Changing a nanobody against a Planctomycetota acylphosphatase

A binder at this site has to cover a chemically mixed surface. The target, an acylphosphatase from Planctomycetota, presents helical and strand segments side by side, with acidic and basic side chains, exposed backbone and some nonpolar surface. Burying polar groups means stripping away their water, a cost that well-placed partners must repay. All structures and shifts in binding described here come from computation, and no measurement has confirmed them.

Target sequence: MEPSKTRQHIHFAGRVQGVGFRATAASLARRHGVTGFVRNLPDGRVEAVVEGGADQVAAFLDELQRVFDRHISDTQRSRHPATGEFRTFDIRY

Starting nanobody (VHH) sequence: QVQLVESGGGLVQAGGSLRLSCAASGITLSTYDRAWYRQDPGKQRALVARIRSSGRLKYDDSVKGRFTISRDNAKNTVHLQMNSLKPEDTAVYYCNADNFARFENYWGQGTQVTVSS

Structure prediction before any mutation:
């Protein structure tokens, strides 16, 4: 039973494509032990879905934002119950 | 219990200045993004200025060059210096604190700014 698991759905806006964002997100996700995916959207944003323990998800997002602070102009987010559907953190296309 | 309280609003003549302040209690906000929003009657709140925990700034185009947001983490405050005020700056101003990574968001109760011609 994993009562503290959370799911966040995030859109990152700014100069976020073509800057190594997705590769960095995948590397950080493995270090922080979170699952989900990241992908580029046609409108220039990056979409991420992240599942894990609340503290691990927060630490992952905090580090990702710090690395790309100069690139991210805005974020939109929503929080949902975790589904458990992800076994890894993948780059999707 | 988290509280954000705005002060420094009021009536001022066009061309004048005001300094808004926002004091926070019940939580330390040094890792939060801080912002000022305005609300016109019947409209949604609109971003005026934001300062990230990193210090990075964003301004609405209509206030760029006239307004300055700043933060004092030691005093747990955020400020908006409003210079060269225009009648169209008249609104209720709200301070905001947001932690994206922790999914936390807090608002003050608002302070009225009225700019007379």
């Amino acid at each position: 039973m994993e009562p503290s698991k959370t799911r966040q759905h995030i859109h990152f806006a700014g100069r976020v494509q073509g800057v190594g964002f997705r590769a960095t997100a995948a590397s950080l996700a493995r270090r922080h032990g979170v699952t989900g995916f990241v992908r580029n959207l046609p409108d220039g944003r990056v979409e991420a879905v992240v599942e894990g323990g609340a503290d691990q998800v927060a630490a992952f997002l905090d580090e990702l934002q710090r690395v790309f602070d100069r690139h991210i102009s805005d974020t939109q987010r929503s929080r949902h119950p975790a589904t458990g559907e992800f076994r890894t953190f993948d780059i999707r296309y | 219990q988290v509280q954000l309280v705005e002060s420094g609003g009021g009536l001022v003549q066009a061309g004048g200045s005001l300094r808004l302040s926002c004091a926070a209690s019940g939580i330390t906000l040094s890792t939060y993004d801080r912002a000022w929003y305005r609300q016109d009657p019947g409209k949604q709140r609109a971003l005026v200025a934001r300062i990230r925990s990193s210090g990075r700034l964003k301004y609405d185009d209509s206030v760029k060059g006239r307004f300055t947001i700043s933060r004092d983490n030691a005093k747990n405050t955020v400020h908006l210096q409003m210079n060269s005020l225009k009648p169209e700056d008249t609104a209720v101003y709200y301070c905001n604190a947001d932690n994206f990574a922790r999914f936390e968001n807090y608002w003050g109760q608002g302070t009225q700014v009225t700019v007379s011609s």

Residues are numbered sequentially along each chain, not by an antibody scheme. The nanobody's CDR2 loop meets the target around Asp69 to Ser73, while CDR3 spans the helix bearing Leu61 and the strand bearing Arg77. Each trial alters the nanobody and is compared with the parent sequence, the best design up to that point.

The first trial makes the change R56Q in CDR2. Arg56 lies against the target's Asp69 and Arg70, forming a salt bridge with the former while sitting near the like charge of the latter. The variant is predicted to bind much more weakly. It has no reliable modelled placement, so its contacts cannot be read. A shorter side chain ending in a polar amide may cover this patch poorly.

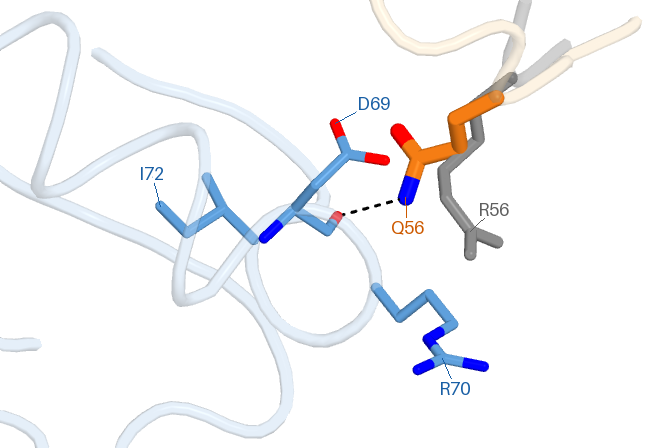
R56Q beside the target's Asp69, Arg70 and Ile72, with the old side chain in gray, the new one in orange and target residues in blue. The close-ups each come from a single predicted structure, whose polar contacts are dashed; the text follows the consensus of the predictions, so the two can differ.

R52E reverses a charge in the same loop. Arg52 forms a salt bridge with the target's Asp69 and hydrogen bonds to the backbone of Asp69, Ile72 and Ser73. The modelled interaction gets far weaker, and no dependable complex emerges. Glutamate cannot donate those hydrogen bonds and would probably repel the aspartate.

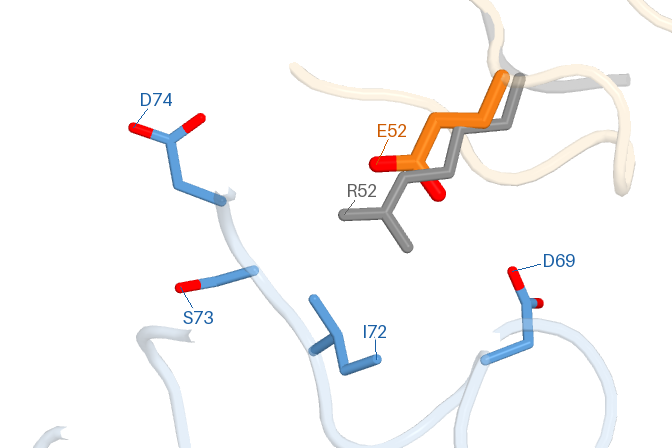
R52E, overlaid on the parent's pose, with target residues Asp69, Ile72, Ser73 and Asp74.

In CDR3, F103L replaces a ring that rests along the target's Arg77, Ser78 and Arg79. Predicted binding is much weaker, with the nanobody's position left uncertain. Leucine is still hydrophobic, which suggests that this stretch of strand calls for a broad, flat aromatic face.

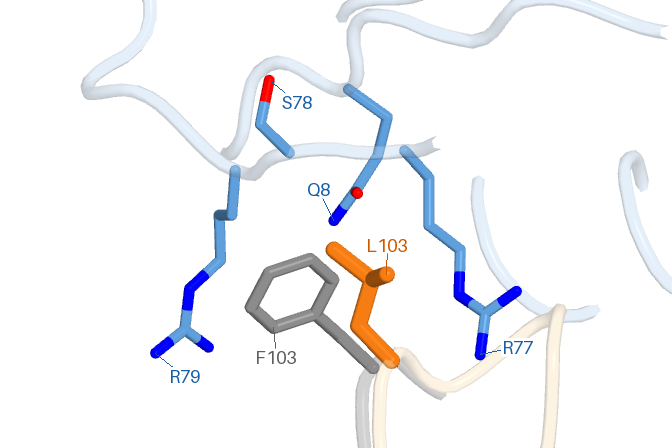
F103L with the target's Gln8, Arg77, Ser78 and Arg79.

The next trial combines S54E and N99H. Ser54 in CDR2 hydrogen bonds to the target's Asp69, and Asn99 in CDR3 only grazes Arg77. Together they make the modelled interaction much weaker and leave no trustworthy arrangement. A glutamate beside Asp69 is a plausible cause, but the two effects cannot be separated.

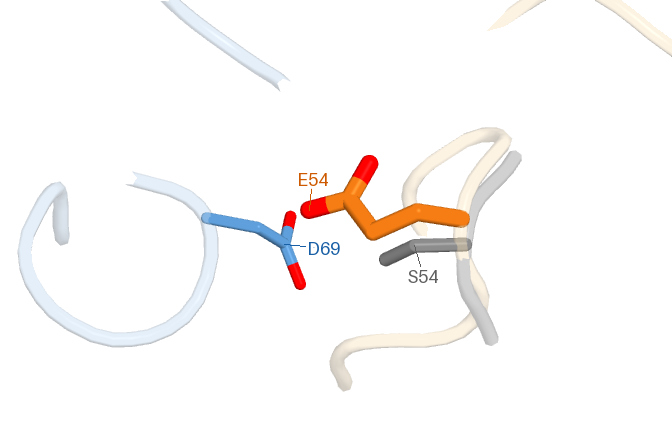
S54E, overlaid on the parent's pose, near the target's Asp69.

F103Y adds a hydroxyl to the ring lying along the target's Arg77, Ser78 and Arg79. This variant is predicted to bind more tightly. Tyr103 keeps those contacts, reaches Gln8 and hydrogen bonds to the backbone of Arg79. The likely benefit is that it preserves the aromatic face while adding a polar group suited to its surroundings. F103Y enters the parent sequence.

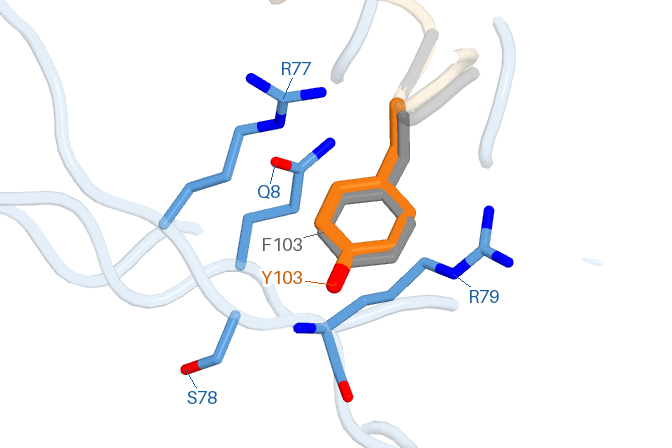
F103Y among target residues Gln8, Arg77, Ser78 and Arg79.

N105A trims a CDR3 residue that has only marginal contact with the target's Arg77. Predicted binding stays about the same. Ala105 makes no persistent contact, and the nanobody's Phe100 loses touch with the target's Gln65. The asparagine seems to contribute little, and the parent sequence is unchanged.

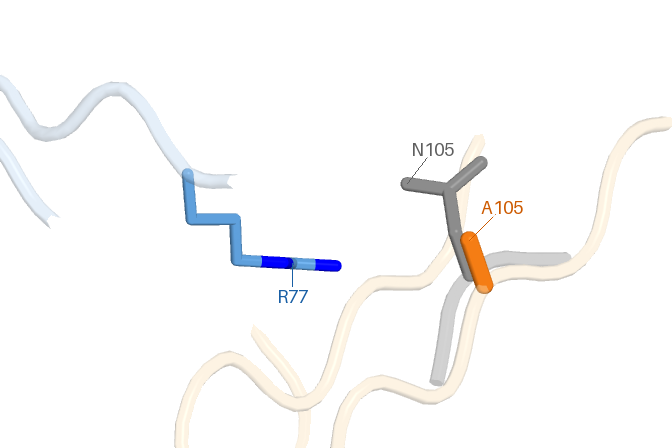
N105A near the target's Arg77.

F100S alters the middle of CDR3, where Phe100 nestles against the target's Ile10, Phe12, Leu61, Gln65, Thr75 and Arg77. The modelled interaction becomes far weaker, and the nanobody finds no convincing position. A small, polar serine probably leaves this partly hydrophobic surface without a suitable partner.

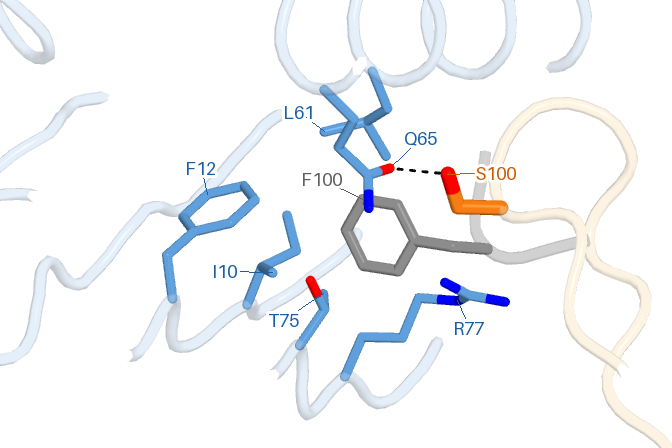
F100S with the target's Ile10, Phe12, Leu61, Gln65, Thr75 and Arg77.

Y103S keeps a hydroxyl but removes the ring that contacts the target's Gln8 and Arg77 through Arg79, in a residue that also hydrogen bonds to the Arg79 backbone. The design is predicted to bind much more weakly, without a well-defined complex. Taken with the leucine result, this points to the ring as the essential feature, since serine is too short to cover the same surface.

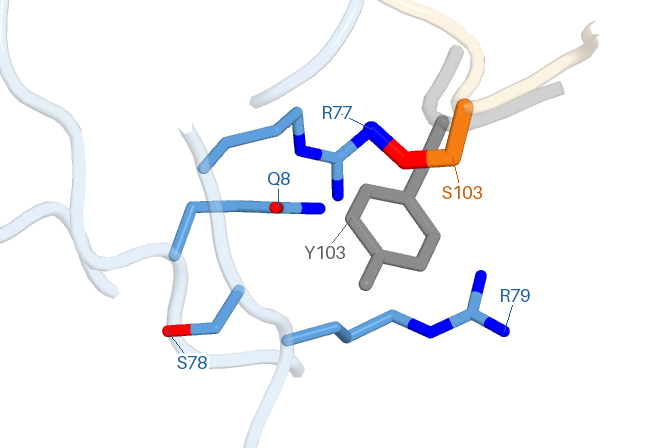
Y103S beside target residues Gln8, Arg77, Ser78 and Arg79.

S54V and R56K are tried together in CDR2. Ser54 hydrogen bonds to the target's Asp69, while Arg56 lies over Asp69 and Arg70 and pairs with the aspartate's charge. The result is a far weaker modelled interaction with no reliable geometry. Valine lacks the serine's hydroxyl, and lysine keeps the arginine's charge but alters its shape. Either could be responsible.

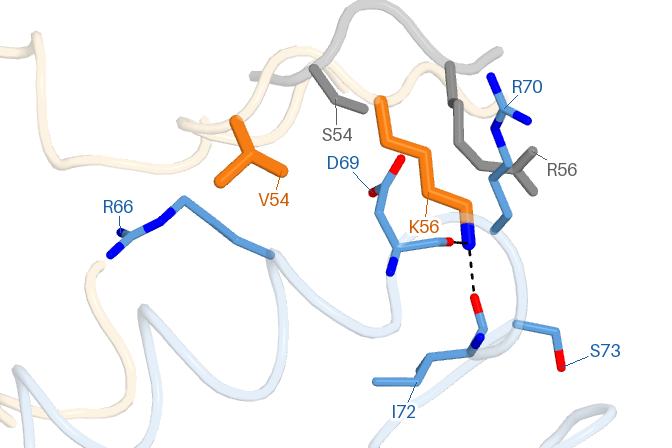
R56K and S54V with the target's Arg66, Asp69, Arg70, Ile72 and Ser73.

N99D puts a negative charge in CDR3 in place of the asparagine that brushes the target's Arg77. The modelled interaction gets stronger. Asp99 itself does not explain this, since its only notable neighbour on the target is the like-charged Asp62. Elsewhere, the nanobody's Lys58 gains a hydrogen bond to the backbone of the target's Ser73, and its Arg102 switches salt bridge partners from the target's Asp55 to Asp62. The benefit may therefore be indirect, through the way the loops settle. N99D is carried forward.

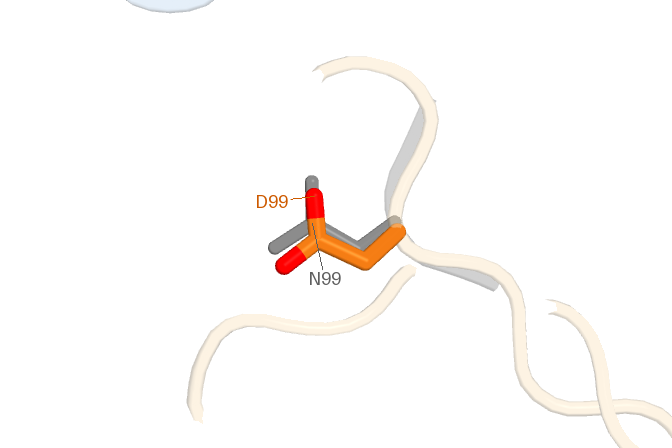
N99D, with no target residue close enough to be drawn.

R52K exchanges one positive side chain for another. In this parent, Arg52 has a salt bridge with the target's Asp69 and hydrogen bonds to the backbone of Asp69 and Ile72. There is little difference in predicted binding. Lys52 keeps both interactions with Asp69, though the bond to Ile72 disappears, as does the one from the nanobody's Lys58 to the target's Ser73. A positively charged donor appears to be enough here. The parent sequence retains arginine.

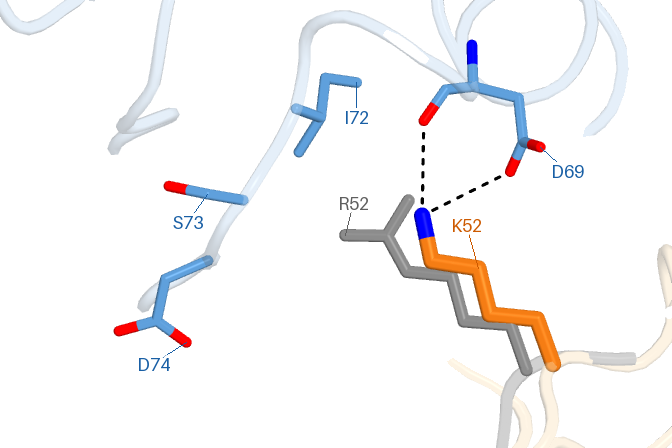
R52K facing the target's Asp69, Ile72, Ser73 and Asp74.

D98Y replaces the CDR3 aspartate that forms a salt bridge with the target's Arg77. The variant is predicted to bind far more weakly, and its placement is unresolved. Losing the charge pair is a likely reason, although the bulky ring might also crowd the loop.

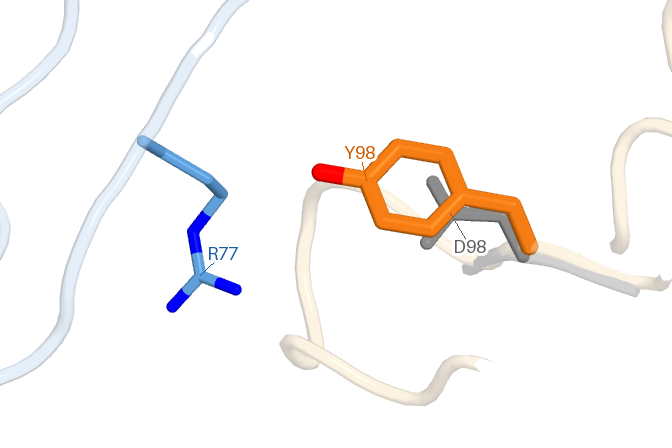
D98Y next to the target's Arg77.

R56P returns to the CDR2 arginine that covers the target's Asp69 and Arg70 and forms a salt bridge with Asp69. The modelled interaction weakens sharply. Pro56 touches only Asp69, and the nanobody's Arg52 and Lys58 lose their hydrogen bonds to the target backbone at Asp69 and Ser73, respectively. Proline's short reach and constrained backbone may disturb the whole loop.

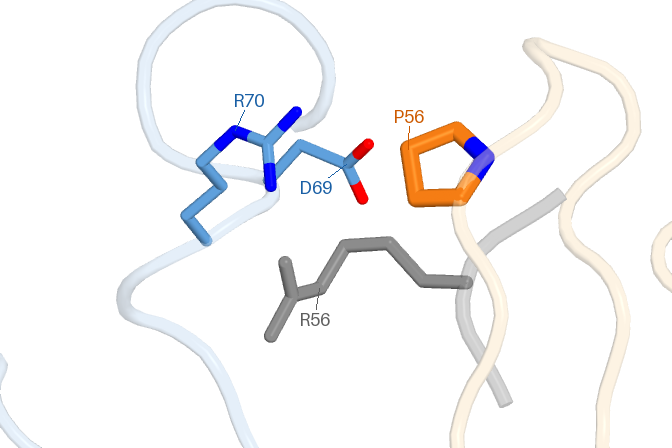
R56P with target residues Asp69 and Arg70.

R56L puts a hydrocarbon side chain in place of that same arginine, with its salt bridge to the target's Asp69 and its contact with Arg70. Predicted binding is essentially unchanged. Leu56 lies against both residues, with neither the salt bridge nor the repulsion from Arg70. Charge thus seems dispensable here. What may matter is nonpolar coverage, which leucine and arginine's long stem could supply better than glutamine or proline. Arg56 stays in the parent sequence.

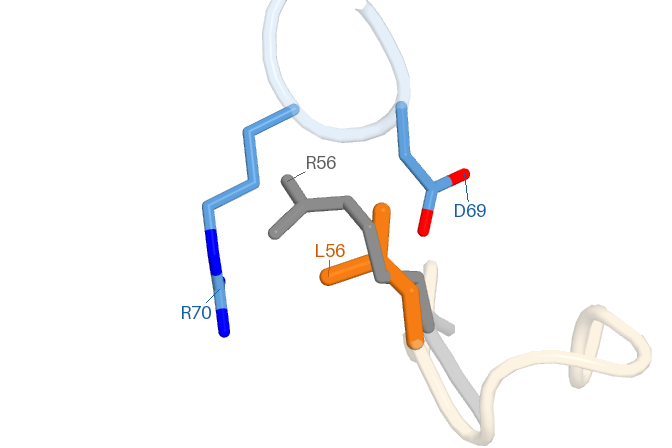
R56L beside the target's Asp69 and Arg70.

Another trial pairs R52K with F100V. Arg52 engages the target's Asp69 side chain and the backbone of Asp69 and Ile72, while Phe100 contacts Ile10, Phe12, Leu61, Gln65, Thr75 and Arg77. The pair is predicted to bind more tightly. Lys52 preserves the arginine's interactions. Val100 keeps side-chain contact with only Gln65 and Arg77, but its backbone now hydrogen bonds to the target's Gln8. A compact nonpolar residue may let the loop sit closer. Because R52K alone made little difference to this parent, the gain probably involves F100V, either by itself or in concert with the lysine. Both changes are kept.

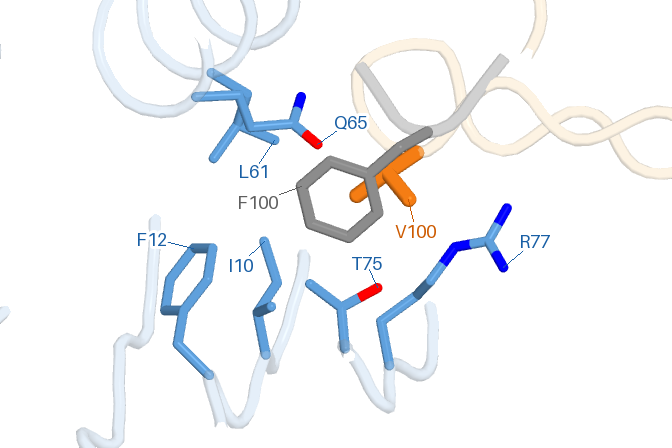
F100V with the target's Ile10, Phe12, Leu61, Gln65, Thr75 and Arg77.

V100A and A101L shift bulk along CDR3. Val100 touches the target's Gln65 and Arg77, Ala101 sits against Ala58, Leu61 and Asp62, and both hydrogen bond to Gln8 through their backbones. The modelled interaction gets much weaker, with no credible bound arrangement. Alanine may be too small at 100, or leucine too large against the helix, and this trial cannot distinguish the two.

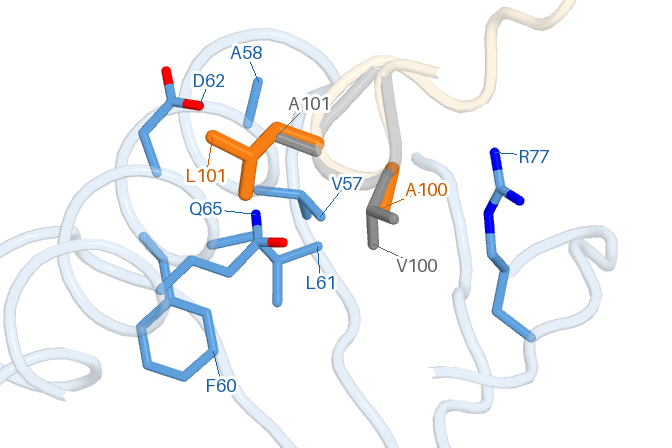
A101L and V100A, overlaid on the parent's pose, with target residues including Ala58, Leu61, Asp62, Gln65 and Arg77.

E104Q neutralizes a CDR3 glutamate that only skims the target's Arg77. The modelled interaction holds about steady. Gln104 makes the same faint contact, suggesting that this charge matters little. The change is not adopted.

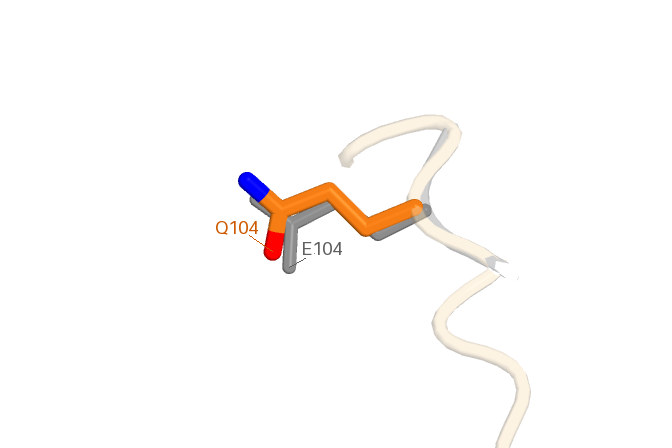
E104Q, with no target residue near enough to be shown.

The best design overall carries R52K, N99D, F100V and Y103 from the F103Y change. It is predicted to bind much more tightly than the starting nanobody, and its interface is modelled with confidence.

Final sequence: QVQLVESGGGLVQAGGSLRLSCAASGITLSTYDRAWYRQDPGKQRALVARIKSSGRLKYDDSVKGRFTISRDNAKNTVHLQMNSLKPEDTAVYYCNADDVARYENYWGQGTQVTVSS

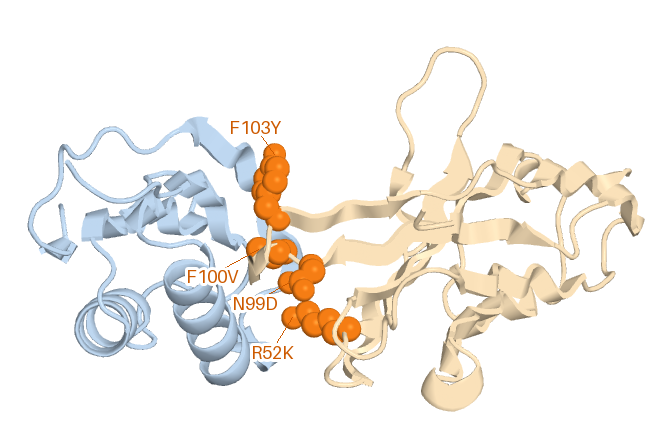
The whole final complex, with the target in pale blue, the nanobody in pale orange and side chains that differ from the start as orange spheres.

Against this target, the predictions favor a CDR2 organized around the target's Asp69 and the nearby backbone. Nanobody position 52 suits a positively charged donor, either lysine or arginine, and position 56 suits arginine or leucine lying across the target's Asp69 and Arg70. Ser54 supplies a hydrogen bond to Asp69, though it was never changed alone. In the final model, the nanobody's Arg50 and Lys58 add links to the target's Asp74 and the Ser73 backbone, respectively.

In CDR3, the predictions favor aspartate at 98 opposite the target's Arg77, and an aromatic ring at 103, preferably tyrosine, along Arg77 to Arg79. Position 100 suits a nonpolar side chain, with valine preferred alongside Lys52. Next to it, Ala101 fits against the target's helix and Arg102 pairs with the target's Asp62. Aspartate at 99 appears to help indirectly, while 104 and 105 tolerate the changes tried. The predictions argue against a negative charge at 52, glutamine or proline at 56, tyrosine at 98, serine at 100 and loss of the ring at 103.